Side-chain recognition between a nanobody and a mycobacterial aminotransferase

The target is a class-III aminotransferase family protein from Mycobacterium, possibly a single domain of it. Its site combines helical surfaces rich in charged residues with loops that are largely nonpolar.

Target sequence: MIEADGLIARAAEYGRYLRARLDELAAEFPGLVLDVRGRGLMCAFSLPTTTDRDELIRRLWQRRVIVLPSGSDSVRFRPALTVSRAEIDEAAEAVRHAVEDLA

Starting nanobody: QVQLVESGGGLVRTGGSLRLSCAASGSISNIIAIKWYRQAPGLQREWIATIRTKYGPAYASSVEGRFTGSRENEETVYLYLNNLEPEDTAVYYCEVAFRGSRERYWGQGTQVTVSS

Folding the sequences together gives this model.
């Protein structure tokens, strides 16, 4: 019970951390990383086209980061509640590299 | 060490058109995108376009449909400004980013003035 409450609070904190990293990417890549949004660890963002979105997913897969398609132009994250800050940093860096390839 | 030169600005009447260019020189092998911003007097710098190497450009909503970007080569892009209005009066800047770098390089800007 206490362990589950601690994981939920930690997930909210780390969700804000992931969100902040994605907001930094949106500022770094205006016009490419769009509509950053999320609730807890379930964060999402959009790309300009379905082609960009599909290519981003493919490139992230190659870097062992799994994101899910959402709608026509978006991707969403579903990290485990036990995700570490290091794992979030790795995912964000993978996204940065993948977006650089689309730029 | 990268140098950026914007050019093509000038005075034009409402409804007119201009072609801006942004040329990068120096160590250019790692340029990934060239972006256009503009700054009107008393306002913050506004992103308006990102010109990509492999994919189509992206535009801010304020200019979409009127401005068109194209890439001549790895280091040179154009921005075609069509149907210009007085609100488009600003100094236009390009910015380059390099792969793996968080540093940003800006040109000195080119003035666009749209008269009624």
């Amino acid at each position: 019970m206490i362990e589950a409450d601690g994981l939920i609070a930690r997930a909210a904190e780390y969700g804000r951390y992931l969100r902040a990293r994605l907001d930094e990417l949106a500022a770094e890549f205006p016009g490419l990383v769009l509509d950053v949004r999320g609730r807890g660890l379930m964060c999402a963002f959009s790309l300009p086209t379905t082609t960009d979105r599909d290519e981003l997913i493919r490139r992230l897969w190659q870097r062992r980061v799994i994101v899910l398609p959402s709608g026509s132009d978006s991707v969403r994250f579903r990290p485990a509640l036990t995700v570490s800050r290091a794992e979030i940093d790795e995912a964000a860096e993978a996204v940065r590299h993948a977006v650089e390839d689309l730029a | 060490q990268v140098q950026l030169v914007e050019s093509g600005g000038g005075l034009v009447r409402t409804g007119g058109s201009l072609r801006l260019s942004c040329a990068a020189s120096g160590s250019i092998s790692n340029i990934i995108a060239i972006k256009w911003y503009r700054q009107a007097p008393g306002l913050q710098r506004e992103w308006i376009a990102t010109i990509r190497t492999k994919y189509g450009p992206a535009y801010a909503s304020s200019v979409e449909g009127r401005f068109t970007g194209s890439r001549e080569n790895e280091e040179t892009v154009y921005l075609y400004l069509n149907n210009l209005e007085p609100e488009d009066t600003a100094v236009y800047y390009c910015e380059v980013a390099f792969r793996g770098s968080r540093e940003r390089y800006w040109g000195q800007g080119t003035q666009v003035t749209v008269s009624s």

Numbering is sequential along each chain and follows no antibody scheme. On the target, E28, D52, R59, E93, R96 and E100 to L102 lie in helices, while F29 to L32, P48 and A103 lie in loops. Structures and outcomes alike are computed: a prediction, not an assay, decides each verdict. Every trial alters the working design, the best so far, and is compared with it.

Trial 1 makes R102→E in the binder's CDR3, where the arginine forms a salt bridge with target E93 and lies against the like-charged R96. Predicted binding is reduced, and the model cannot place the variant reliably. Glutamate might complement R96, but it would face an acid at E93, which probably matters more.

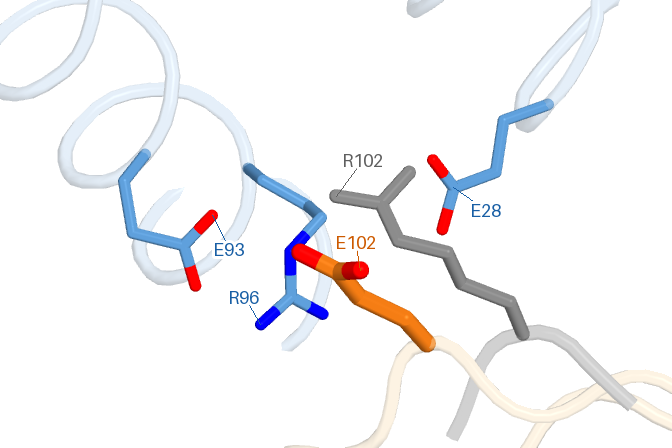
R102→E near target E93 and R96, with the old side chain gray, the new one orange and target residues blue. These views use one predicted model apiece and draw its polar contacts as dashes; the text goes by what most predictions agree on, which may be fewer bonds.

In trial 2, G100→P replaces a CDR3 glycine whose backbone hydrogen-bonds to target E100. The variant scores below the working design, and its placement is uncertain. Proline lacks an amide hydrogen and restricts the backbone, either of which could disrupt that bond.

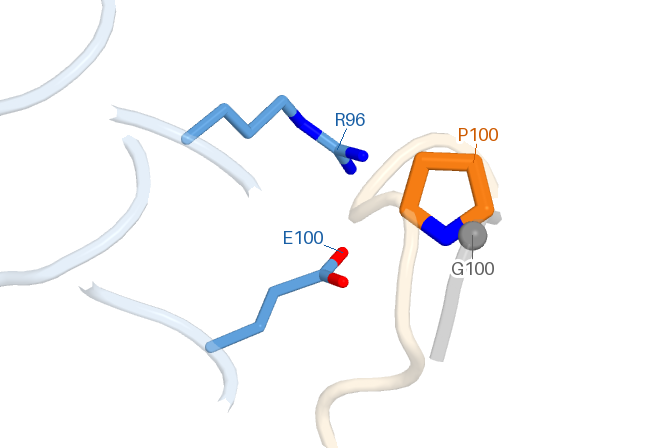
G100→P laid onto the earlier design's pose, near target R96 and E100.

Trial 3 combines Y55→Q + R102→Y. The CDR2 tyrosine rests on target L102, and the arginine pairs with target E93. The result is a predicted loss, with no dependable binding geometry. A nonpolar contact and a charge pair are both at stake, so neither replacement can be blamed alone.

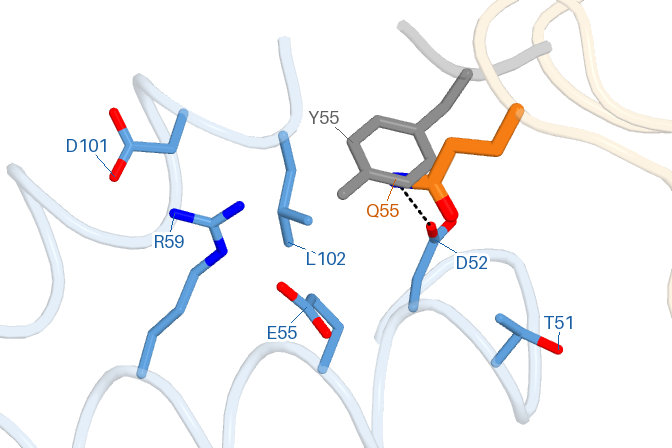
Y55→Q near target D52, R59, D101 and L102.

Trial 4 makes R52→M in CDR2. This arginine lies against target L32 and A103, forms a salt bridge with D52 and hydrogen-bonds to the backbone of L102. Computed binding goes down, and the model settles on no clear arrangement. Methionine offers a long nonpolar chain but neither charge nor hydrogen-bond donors, suggesting that packing alone is insufficient here.

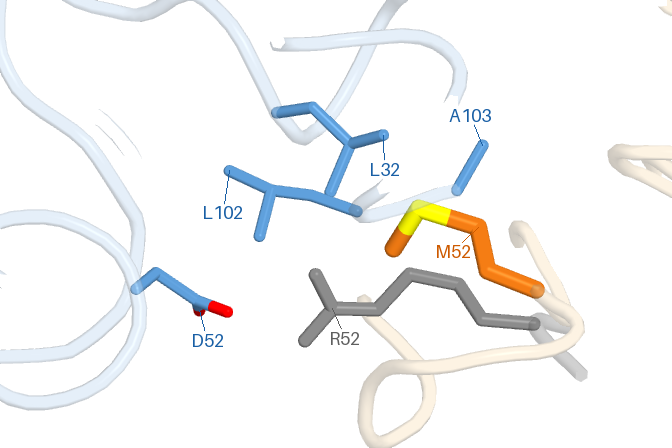
R52→M laid onto the earlier design's pose, near target L32, D52, L102 and A103.

In trial 5, A58→Q lengthens a CDR2 residue that touches target G31. Predicted binding is improved, and this becomes the working design. Glutamine keeps G31 and reaches target P48, so the benefit plausibly comes from covering more loop surface. Elsewhere, binder R99 comes to lie against target E100 while binder I32 loses that contact.

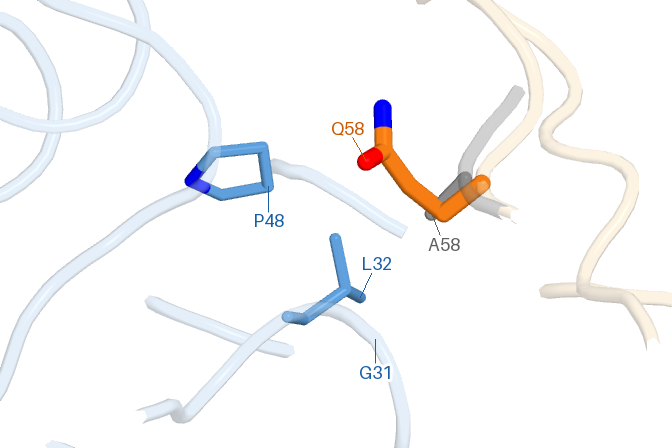
A58→Q near target G31, L32 and P48.

Trial 6 makes R99→Y in CDR3, where the arginine rests on target E100, hydrogen-bonds to its backbone and pairs with D101. The variant scores far below the working design and cannot be positioned with confidence. A rigid, neutral ring seems a poor substitute for a flexible cation beside these acids.

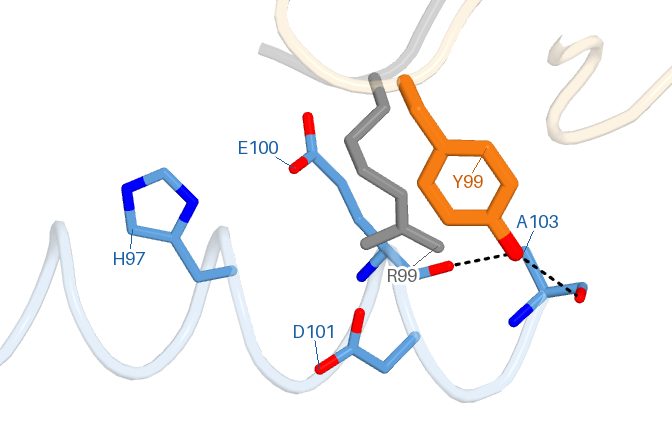
R99→Y near target H97, E100 and D101.

Trial 7, R99→F, replaces the same arginine at target E100 and D101. A large predicted loss follows, again without a trustworthy geometry. Rings with and without a hydroxyl fare alike, pointing to the loss of arginine's polar end, the ring's shape, or both.

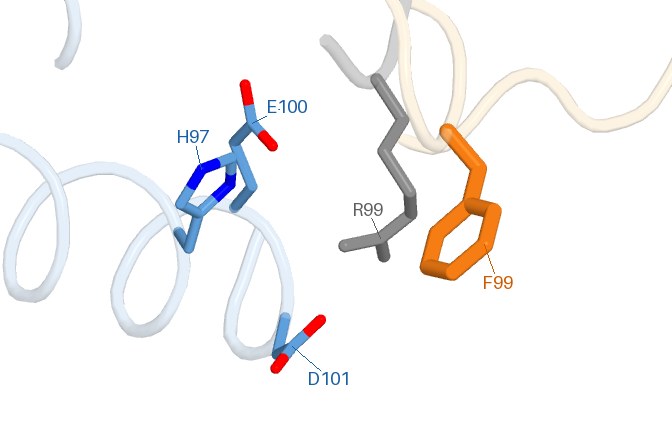
R99→F laid onto the earlier design's pose, near target H97, E100 and D101.

In trial 8, K35→F replaces a CDR1 lysine that hydrogen-bonds to the backbone of target E28 and touches P30. Computed binding goes up sharply, and the replacement is carried forward. Phenylalanine gives up the hydrogen bond and sits against target F29 and P30. An aromatic ring suits such neighbours and probably avoids the cost of stripping water from a charge. Around it, binder I32 regains target E100, binder T50 meets target L32, and binder K54 forms a backbone hydrogen bond with target A103, which binder A33 no longer touches.

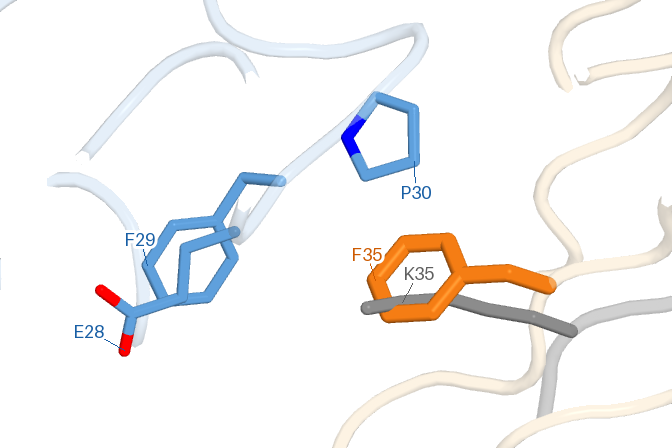
K35→F near target E28, F29 and P30.

Trial 9 combines R52→S + R99→S, removing the arginines that pair with target D52 and D101 and bond to the nearby backbone. The calculation disfavors the pair. Binder S52 only grazes target A103, and binder S99 scarcely reaches target E100. Binder K54 picks up target L102, and binder Y55 adds target L32 and P48, but these apparently fail to compensate. Each serine's share of the loss is unknown.

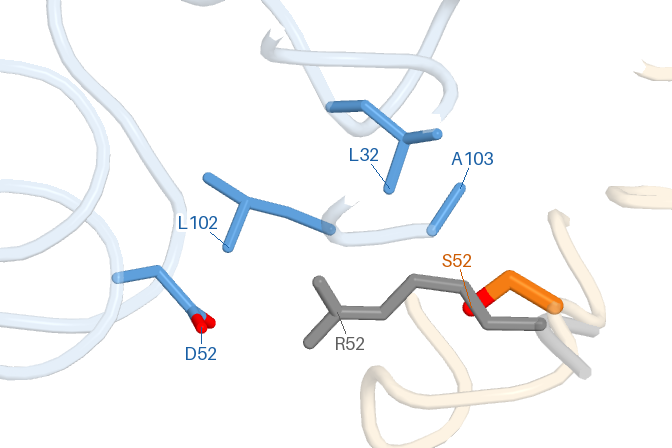
R52→S near target L32, D52, L102 and A103.

Trial 10 makes F35→R, replacing the ring that lies on target F29 and P30. Predicted binding is greatly reduced, and no reliable placement emerges. Although target E28 is close, the patch appears to prefer a nonpolar partner to a cation.

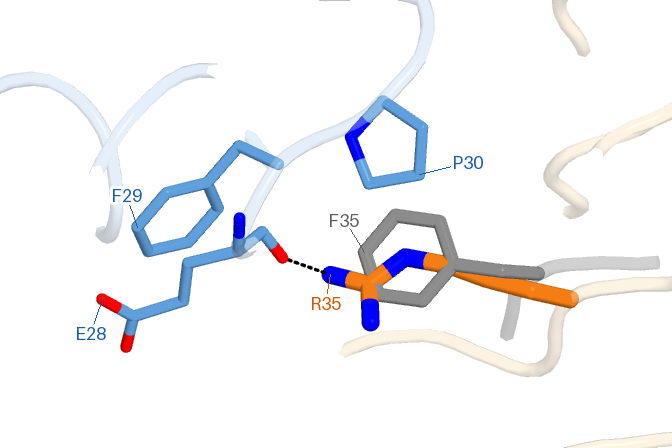
F35→R near target E28, F29 and P30.

In trial 11, R104→T shortens a CDR3 arginine that hydrogen-bonds to the backbone of target E28 and sits near the like-charged R96. The variant scores below the working design. Threonine makes no lasting contact, probably because it cannot span the gap. Binder R99 gains a salt bridge with target E100, while binder R102 approaches another positive charge, target R21.

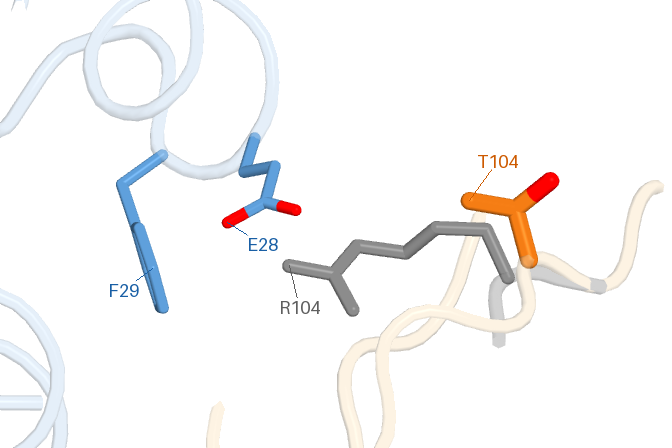
R104→T near target E28 and F29.

Trial 12 combines F35→K + Y55→G, removing the rings that contact target F29 and P30 and target L102, respectively. Computed binding goes down steeply. Lysine bonds to the backbone of target E28 and touches P30 but misses F29, while glycine holds no steady contact. Binder I32, T50 and R104 also lose interactions. Lost nonpolar packing is a likely cause, though the two replacements are not separated here.

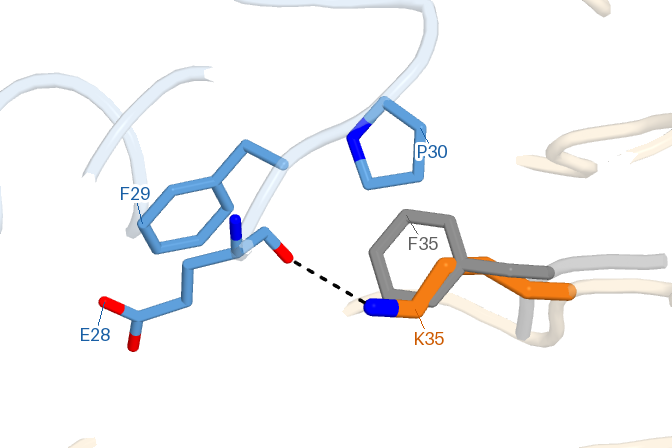
F35→K near target E28, F29 and P30.

Trial 13 makes I32→F + Y55→S. The CDR1 isoleucine touches target E100 and A103, and the tyrosine rests on target L102. The pair brings a predicted gain and enters the working design. Binder F32 keeps both contacts and adds target F29, while binder S55 merely brushes target A103. Binder T53 gains a backbone hydrogen bond with that alanine, and binder R99 loses its salt bridge to target D101. A second ring on F29 is a plausible explanation, but neither replacement is tested alone.

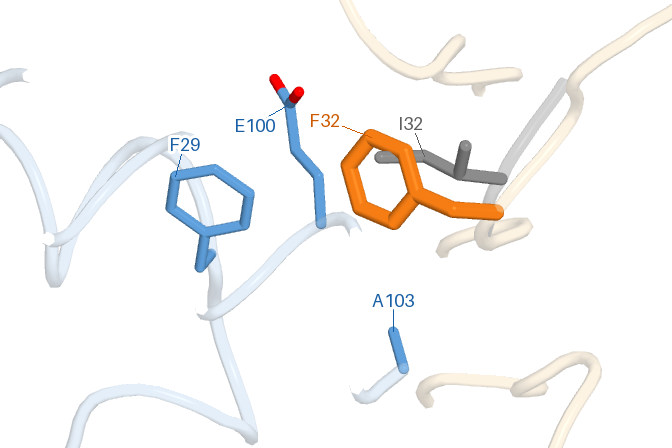
I32→F near target F29, E100 and A103.

In trial 14, F35→K + Q58→V replaces the ring on target F29 and P30 and the glutamine on target G31 and P48. This variant scores far below the working design. Valine keeps glutamine's contacts and adds target L32, whereas lysine holds only the backbone of target E28. Binder S55 gains a hydrogen bond to the backbone of target L102, but binder R52 loses its own, and binder T50 loses target P30 and L32. The contacts point toward the lysine without isolating it.

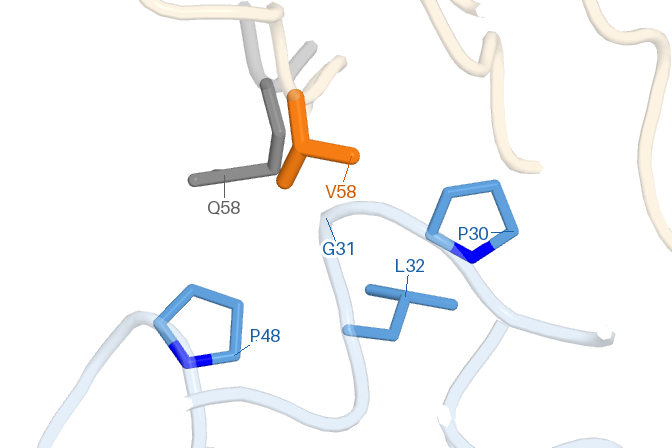
Q58→V near target P30, G31, L32 and P48.

Trial 15, F35→K + Q58→A, restores the starting residues at the same two positions, which face target F29 and P30 and target G31 and P48. The calculation strongly disfavors it. Lysine contacts target E28 and P30, and alanine only G31. Binder T50 leaves target L32, and binder R52 and T53 lose their bonds to the target backbone. Reduced coverage of the loops probably loosens CDR2 as well.

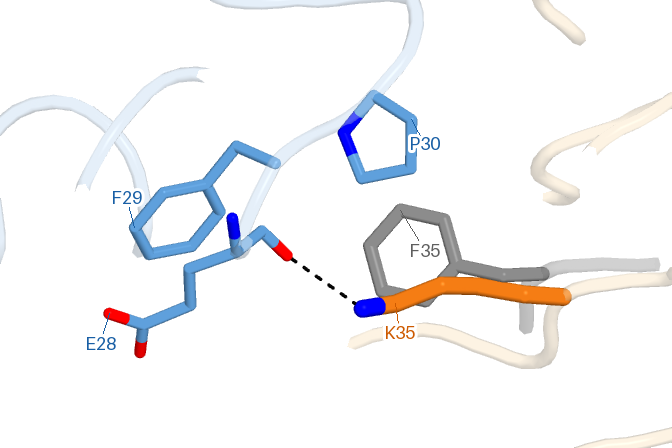
F35→K near target E28, F29 and P30.

Trial 16 makes F35→K alone, taking the ring off target F29 and P30. The outcome is a large predicted loss, with the binder's placement uncertain. The contacts do not explain why lysine permits a defined arrangement in other variants but not here. Still, this replacement suffices for a loss as severe in kind as those of the lysine-containing pairs, so those trials say little about positions 55 and 58.

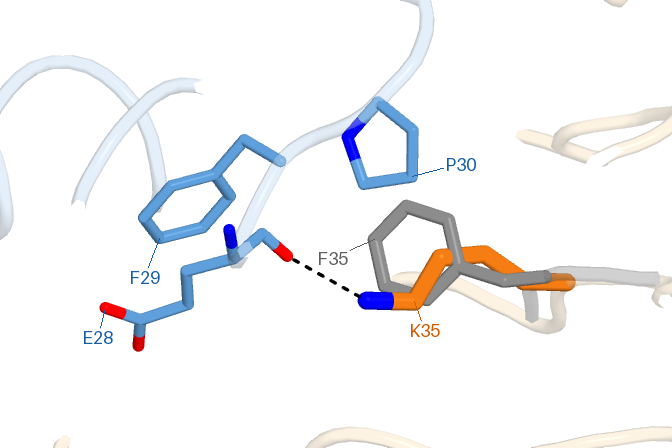
F35→K near target E28, F29 and P30.

The best design overall is that of trial 13, carrying I32→F + K35→F + Y55→S + A58→Q. It scores far above the starting nanobody, and its interface is predicted with confidence.

Final nanobody: QVQLVESGGGLVRTGGSLRLSCAASGSISNIFAIFWYRQAPGLQREWIATIRTKSGPQYASSVEGRFTGSRENEETVYLYLNNLEPEDTAVYYCEVAFRGSRERYWGQGTQVTVSS

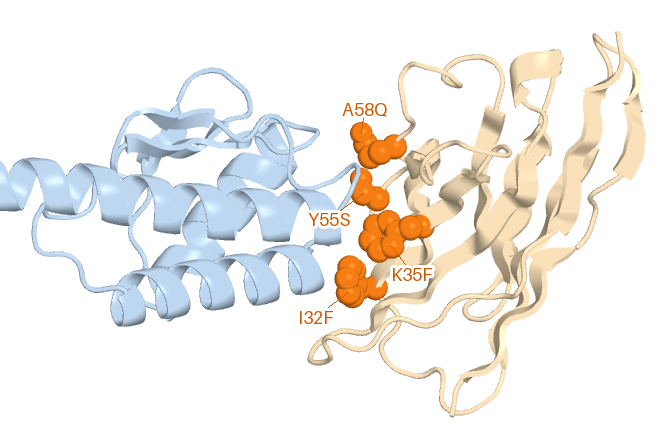
The final complex, with the target pale blue, the binder pale orange and side chains that differ from the start as orange spheres.

The predictions favor a binder that covers the target's F29 to L32 loop with uncharged side chains and meets the surrounding acids and backbone with arginines. The clearest preference is for phenylalanine at binder position 35, against target F29 and P30, with lysine and arginine strongly disfavored. Binder W47 and T50, never varied, also line this loop. Glutamine at binder position 58 is favored over alanine and reaches target P48. Phenylalanine at 32 and serine at 55 are supported only as a pair.

Around that core, the predictions favor keeping binder R52 at target D52 and the L102 backbone, binder R99 at target E100, binder R102 at target E93, and binder R104 at target E28, with glycine at binder position 100. The choices to avoid in the binder are a positive charge at 35, aromatic rings at 99, proline at 100, an acid at 102, and neutral residues at 52 or 104 that give up arginine's polar contacts.